# Designing a minibinder against a phage coil containing protein

The target is the coil containing protein of an unclassified Caudoviricetes virus.

Target sequence: MKTSHKELLKQLSKDSHDYFEVTEGKHPELVEELNNLIQGEYVQLTINKRCYLVQQDTYDFVGYQTVTFTNLSTTKNLNLSDL

Starting binder sequence: NRLARVFRFIALRPVVRGRRHGVRDEEAFFAHLRRDRDTWLRVFRERFSPEEYERMRRIIERNLEEARELWRNPESYSPEFIEYLANSPSFSPQ

Predicted starting complex, target first:
């Protein structure tokens, strides 16, 4: 993966720990790289020590592909006080 | 609960976007949303304990019920929230 794309994903993860998107309209080359990594329904990717489920948006309304990053790490989102 | 809010955002966003882009067939649309739910439940089953899985399952099911309410009665939601769902590039309540 291109270094500038790695830096972008690290920044997006820092800005929104829990969820963010990358779209073909804004970042077509990065979306293509991500599509090559996703060889089924999803791939798991660690960014800033957080595990993300990385998926292509399966409901494409406008012909722009979106790749979604959803944080599955439980250490900060599931604690005893939330249970 | 932060995780519940994240999955609420994920569940409701497609409703707003789908309606804005002309989707009108509620039954076909919610068949897609149920497939998304099923994917998430498979992921949760692999990654969470049975107790955590059951909590996440209840959250996902409740959010799908709310998604149908939003689909049927979008006017009951604030315009500001609808714009946030439609357009925010991330889950980051500013």

Every structure and every effect on binding described here is predicted by computation rather than measured.

## Step 1

What happens if the binder takes R to L at position 2 and D to S at position 36? Predicted affinity decreases, and the starting design remains the template, the best design so far. R2, in the binder's first helix, forms a salt bridge with target D18, while D36, in the second, hydrogen-bonds to target T58. The mutant cannot be placed reliably, so blaming the loss of either bond is conjecture.

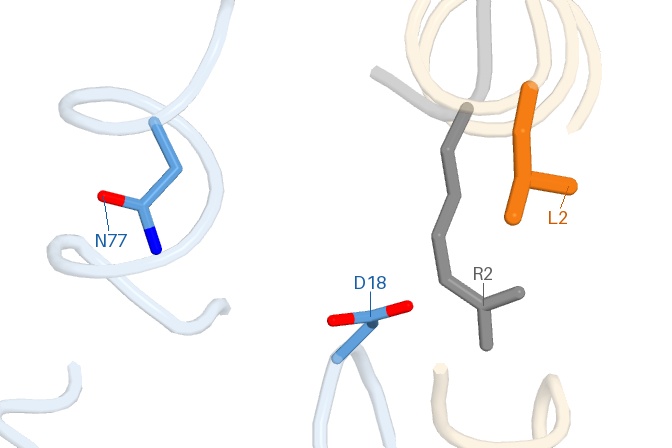
R to L at position 2 near target D18 and N77, with the old side chain gray, the new one orange and target residues blue. The close-ups each come from a single predicted structure, whose polar contacts are dashed; the text goes by what most predictions agree on, which may be fewer bonds.

## Step 2

What about P to R at position 14, in the first helix? This is expected to help, and R14 enters the template. Proline only grazes target F61, whereas arginine lies against target D57 and Y59 and forms a salt bridge with D57. The charge pair probably contributes, and removing proline may also steady the helix.

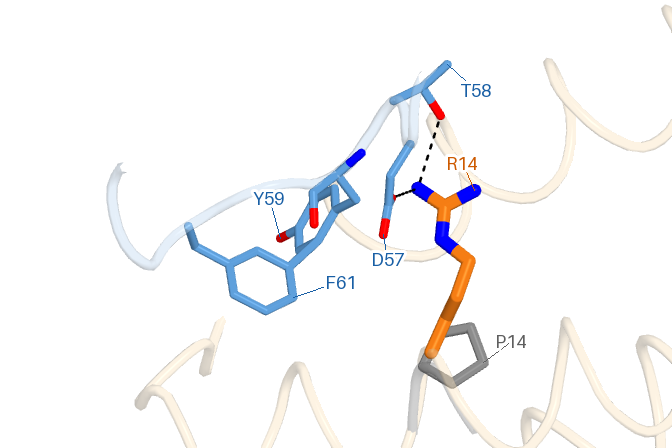
P to R at position 14, with target D57, Y59 and F61.

## Step 3

How does the template respond to R to F at position 2 and F to L at position 91? Predicted affinity decreases sharply. Here R2 both pairs with target D18 and hydrogen-bonds to the target backbone at N71 and S73; phenylalanine offers only packing. In the binder's tail, leucine gives up most of F91's contact with target D18 and Y19. Either loss could matter.

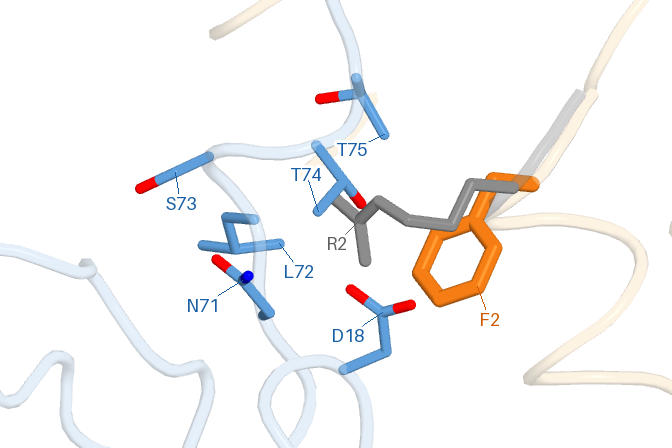
R to F at position 2, with target D18 and N71 through T75.

## Step 4

Does it matter if we change R to K at position 17? The mutation is predicted to be deleterious. R17, in the first helix, forms a salt bridge with target E21, but lysine finds no lasting partner. Positive charge alone seems insufficient, perhaps because the pairing needs arginine's reach and broad guanidinium group.

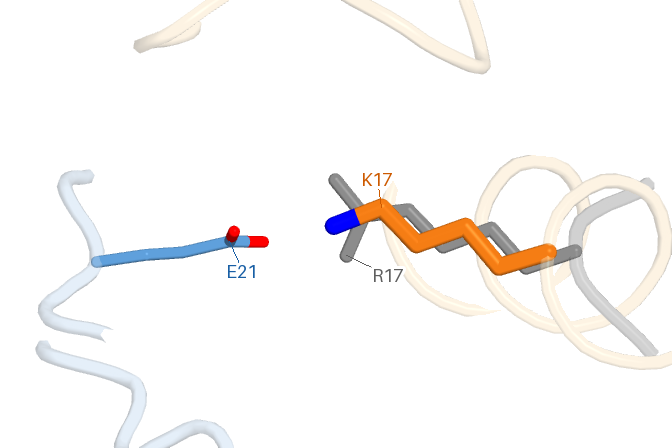
R to K at position 17, with target E21.

## Step 5

What if I to T at position 10 accompanies R to K at position 17? The pair is expected to hurt. Threonine, like isoleucine, rests against target Y19. Lysine now touches target F61 but again lacks the bridge to E21, a plausible cost given the previous step.

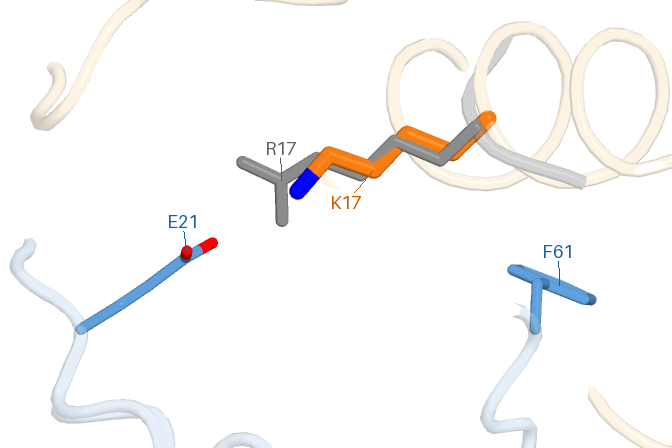
R to K at position 17, with target E21 and F61.

## Step 6

What follows from R to G at position 2 and R to V at position 14? Predicted affinity decreases greatly. Glycine merely brushes target T74, and valine keeps contact with target Y59 but not D57. Two salt bridges vanish together, and new contacts between binder L33 and target Y59 apparently cannot compensate.

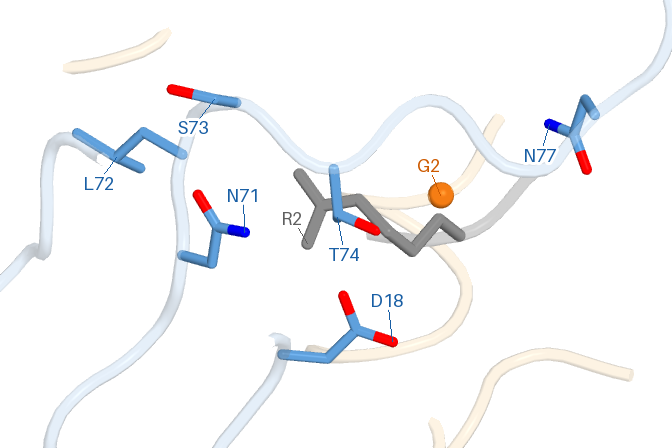
R to G at position 2, with target D18, N71, S73 and T74.

## Step 7

And R to F at position 14, with E to Y at position 46? This is predicted to be strongly deleterious. Phenylalanine still lies against target D57 and Y59 but cannot form a salt bridge. Position 46, in the second helix, loses only a faint touch on target Y42. The missing charge at 14 is the likelier cause, though it is not isolated.

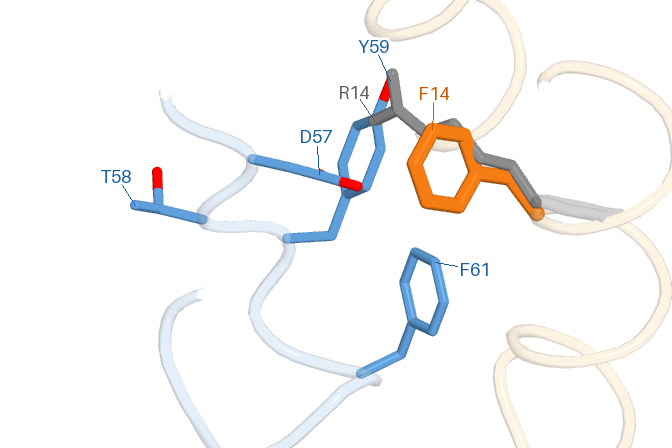
R to F at position 14, with target D57 and Y59.

## Step 8

What do H to L at position 32 and E to Q at position 46 do in the second helix? They are predicted to be neutral and are not kept. Leucine preserves histidine's packing against target Y59 and adds a backbone hydrogen bond to it, without evident benefit. Glutamine, like glutamate, hardly reaches target Y42.

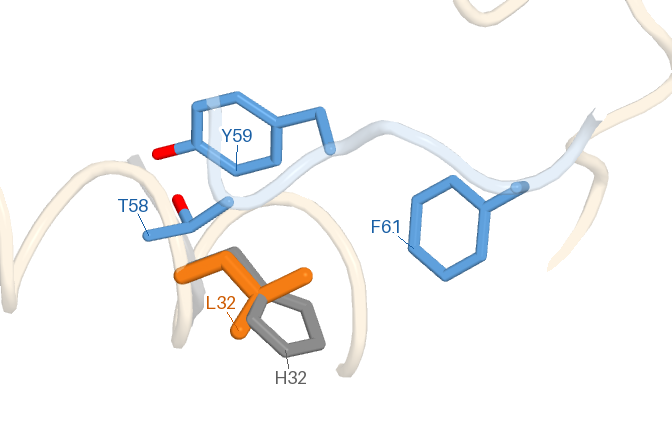
H to L at position 32, with target T58, Y59 and F61.

## Step 9

How about A to L at position 28 and R to I at position 42? Predicted affinity is essentially unchanged, so the template stays. Position 28 only skims target Y59 either way. Isoleucine loses R42's salt bridge to target E41, suggesting that not every charge pair is equally valuable.

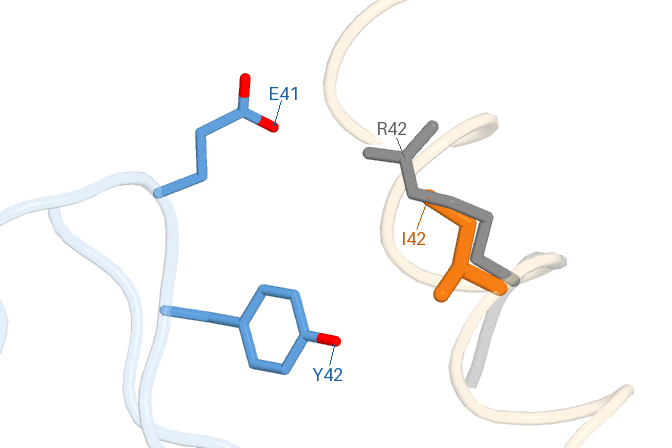
R to I at position 42, with target E41 and Y42.

## Step 10

Where do R to Q at position 2 and R to E at position 17 lead? They are expected to hurt badly. Glutamine hydrogen-bonds to target D18 but loses the salt bridge and the bonds to the target backbone. Glutamate puts a negative charge beside target E21, probably turning attraction into repulsion, even though binder R14 now pairs with E21.

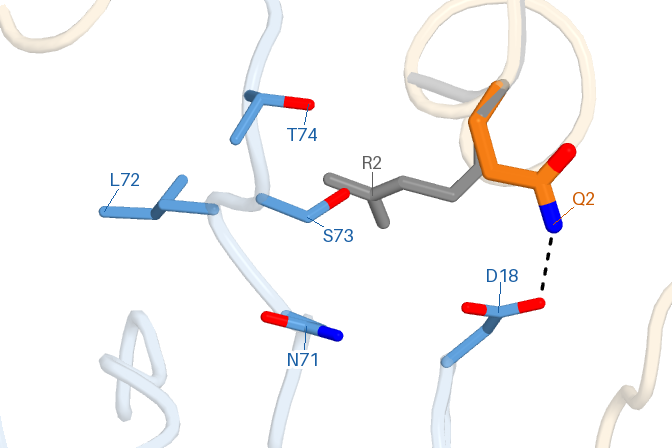
R to Q at position 2, with target D18, N71 and S73.

## Step 11

What comes of V to I at position 6 and T to I at position 39? Predicted affinity increases, and both join the template. In the first helix, position 6 keeps target T70 and trades Y19 for D18. In the second, position 39 exchanges a hydrogen bond to target E41 for packing against it, while keeping Y42. Extra nonpolar surface may improve the fit at either site.

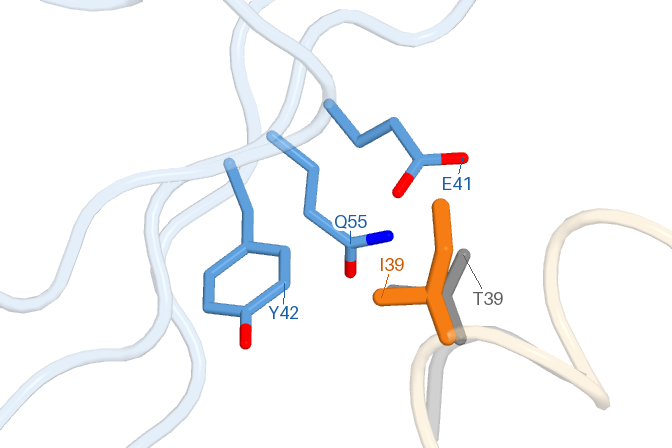
T to I at position 39, with target E41, Y42 and Q55.

## Step 12

What of two loop mutations, F to Y at position 48 and S to K at position 76? The pair is predicted to be neutral and is left behind. Neither position holds a persistent contact with the target, before or after.

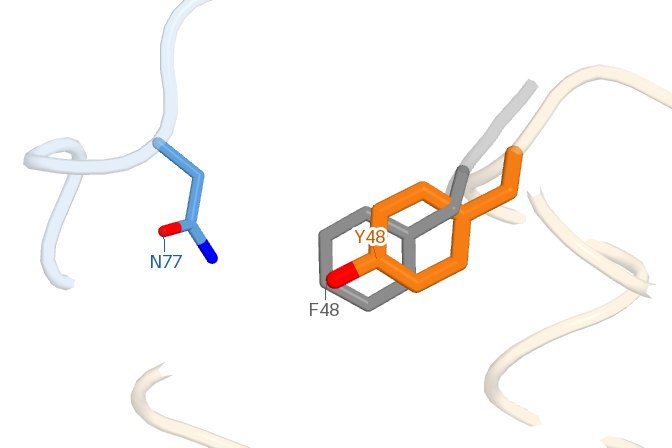
F to Y at position 48, with target N77.

## Step 13

How does I to P at position 39 fare? It is expected to hurt. Proline keeps contact with target Y42 but loses E41, and binder I6 and W40 both come off target T70. Lacking a backbone amide hydrogen, proline may distort the helix and shift the wider interface.

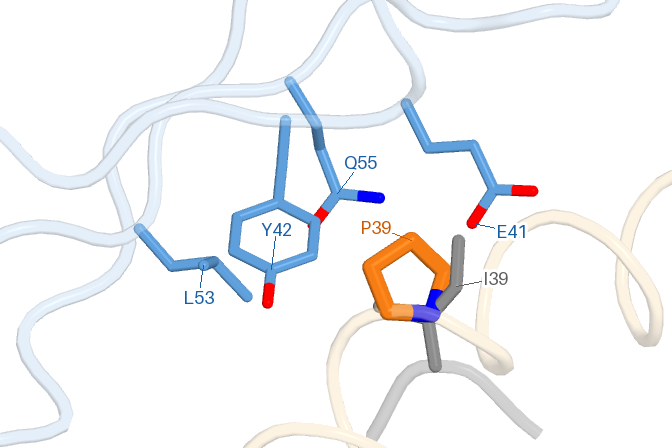
I to P at position 39, with target E41, Y42, L53 and Q55.

## Step 14

What would you expect from R to Y at position 14 and W to Q at position 40? Predicted affinity decreases steeply. Tyrosine replaces the salt bridge to target D57 with a hydrogen bond. In the second helix, glutamine keeps tryptophan's hydrogen bond to target Q55 but loses its packing on the strand residues L53 and T70. Lost charge and lost bulk may both contribute.

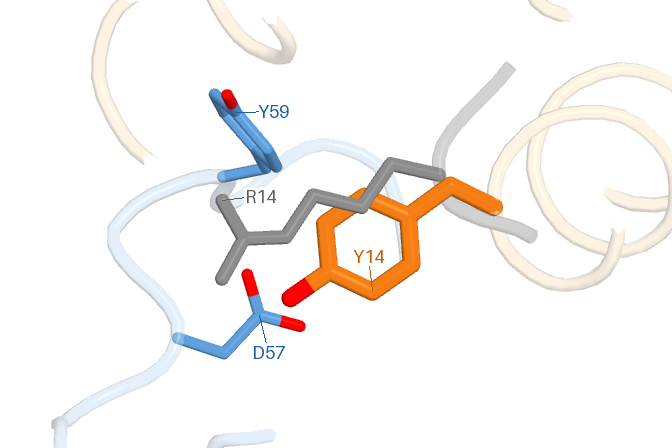
R to Y at position 14, with target D57 and Y59.

## Step 15

What happens with H to K at position 32 and D to L at position 36? The pair is predicted to be beneficial, and both are kept. Lysine gives up histidine's packing on target Y59 and just grazes T58, while position 36 scarcely meets target Q55 either way. Target Y59 gains contact with binder R17 and loses binder F29. These contacts do not explain the gain, though a more positive binder might suit this acidic surface.

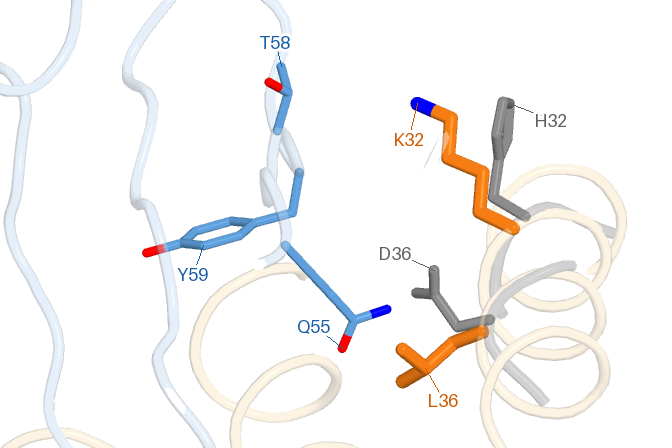
H to K at position 32 and D to L at position 36, with target Q55, T58 and Y59.

## Step 16

Does P to D at position 89, in the binder's tail, make a difference? Predicted affinity stays about level, and the template is retained. A glancing contact with target Y19 gives way to an equally faint one with K26, without a salt bridge.

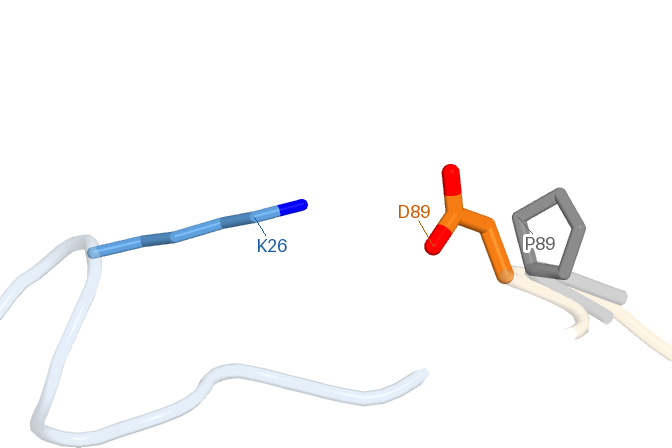
P to D at position 89, with target K26.

## What this target wants

The best design is the template from step 15, with predicted affinity far above that of the start and a confidently modelled interface. It carries the new residues I6, R14, K32, L36 and I39.

Final sequence: NRLARIFRFIALRRVVRGRRHGVRDEEAFFAKLRRLRDIWLRVFRERFSPEEYERMRRIIERNLEEARELWRNPESYSPEFIEYLANSPSFSPQ

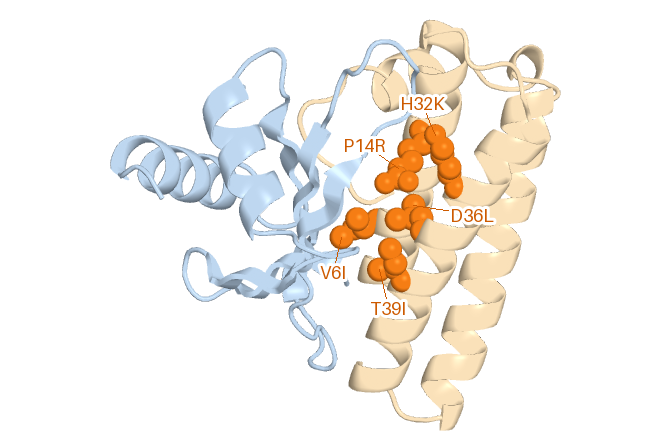
The final complex, with the target pale blue, the binder pale orange and side chains that differ from the start as orange spheres.

The predictions favor a first helix that presents arginines to the target's acidic residues: R2 to D18, R14 to D57, and R13 and R17 to E21. Single mutations support R14 and R17, whereas R2 is changed only alongside other positions and R13 is untested. Nonpolar side chains fill in around them, with binder I6 against target D18 and T70, and binder F9, I10 and the tail's F91 against target Y19.

On the second helix, the predictions favor bulky hydrophobic residues: I39 against target E41 and Y42, W40 against L53 and T70, and the untested V43 against Y42, L53 and L72. Binder K32 and L36 are favored as a pair, while positions 28, 42, 48, 76 and 89 appear tolerant of the mutations tried.

The predictions argue against replacing the arginines at 2, 14 and 17, even with lysine at 17. They also disfavor proline at helical positions 14 and 39 and, on the evidence of paired mutations, an acidic residue facing target E21 or smaller side chains at 40 and 91.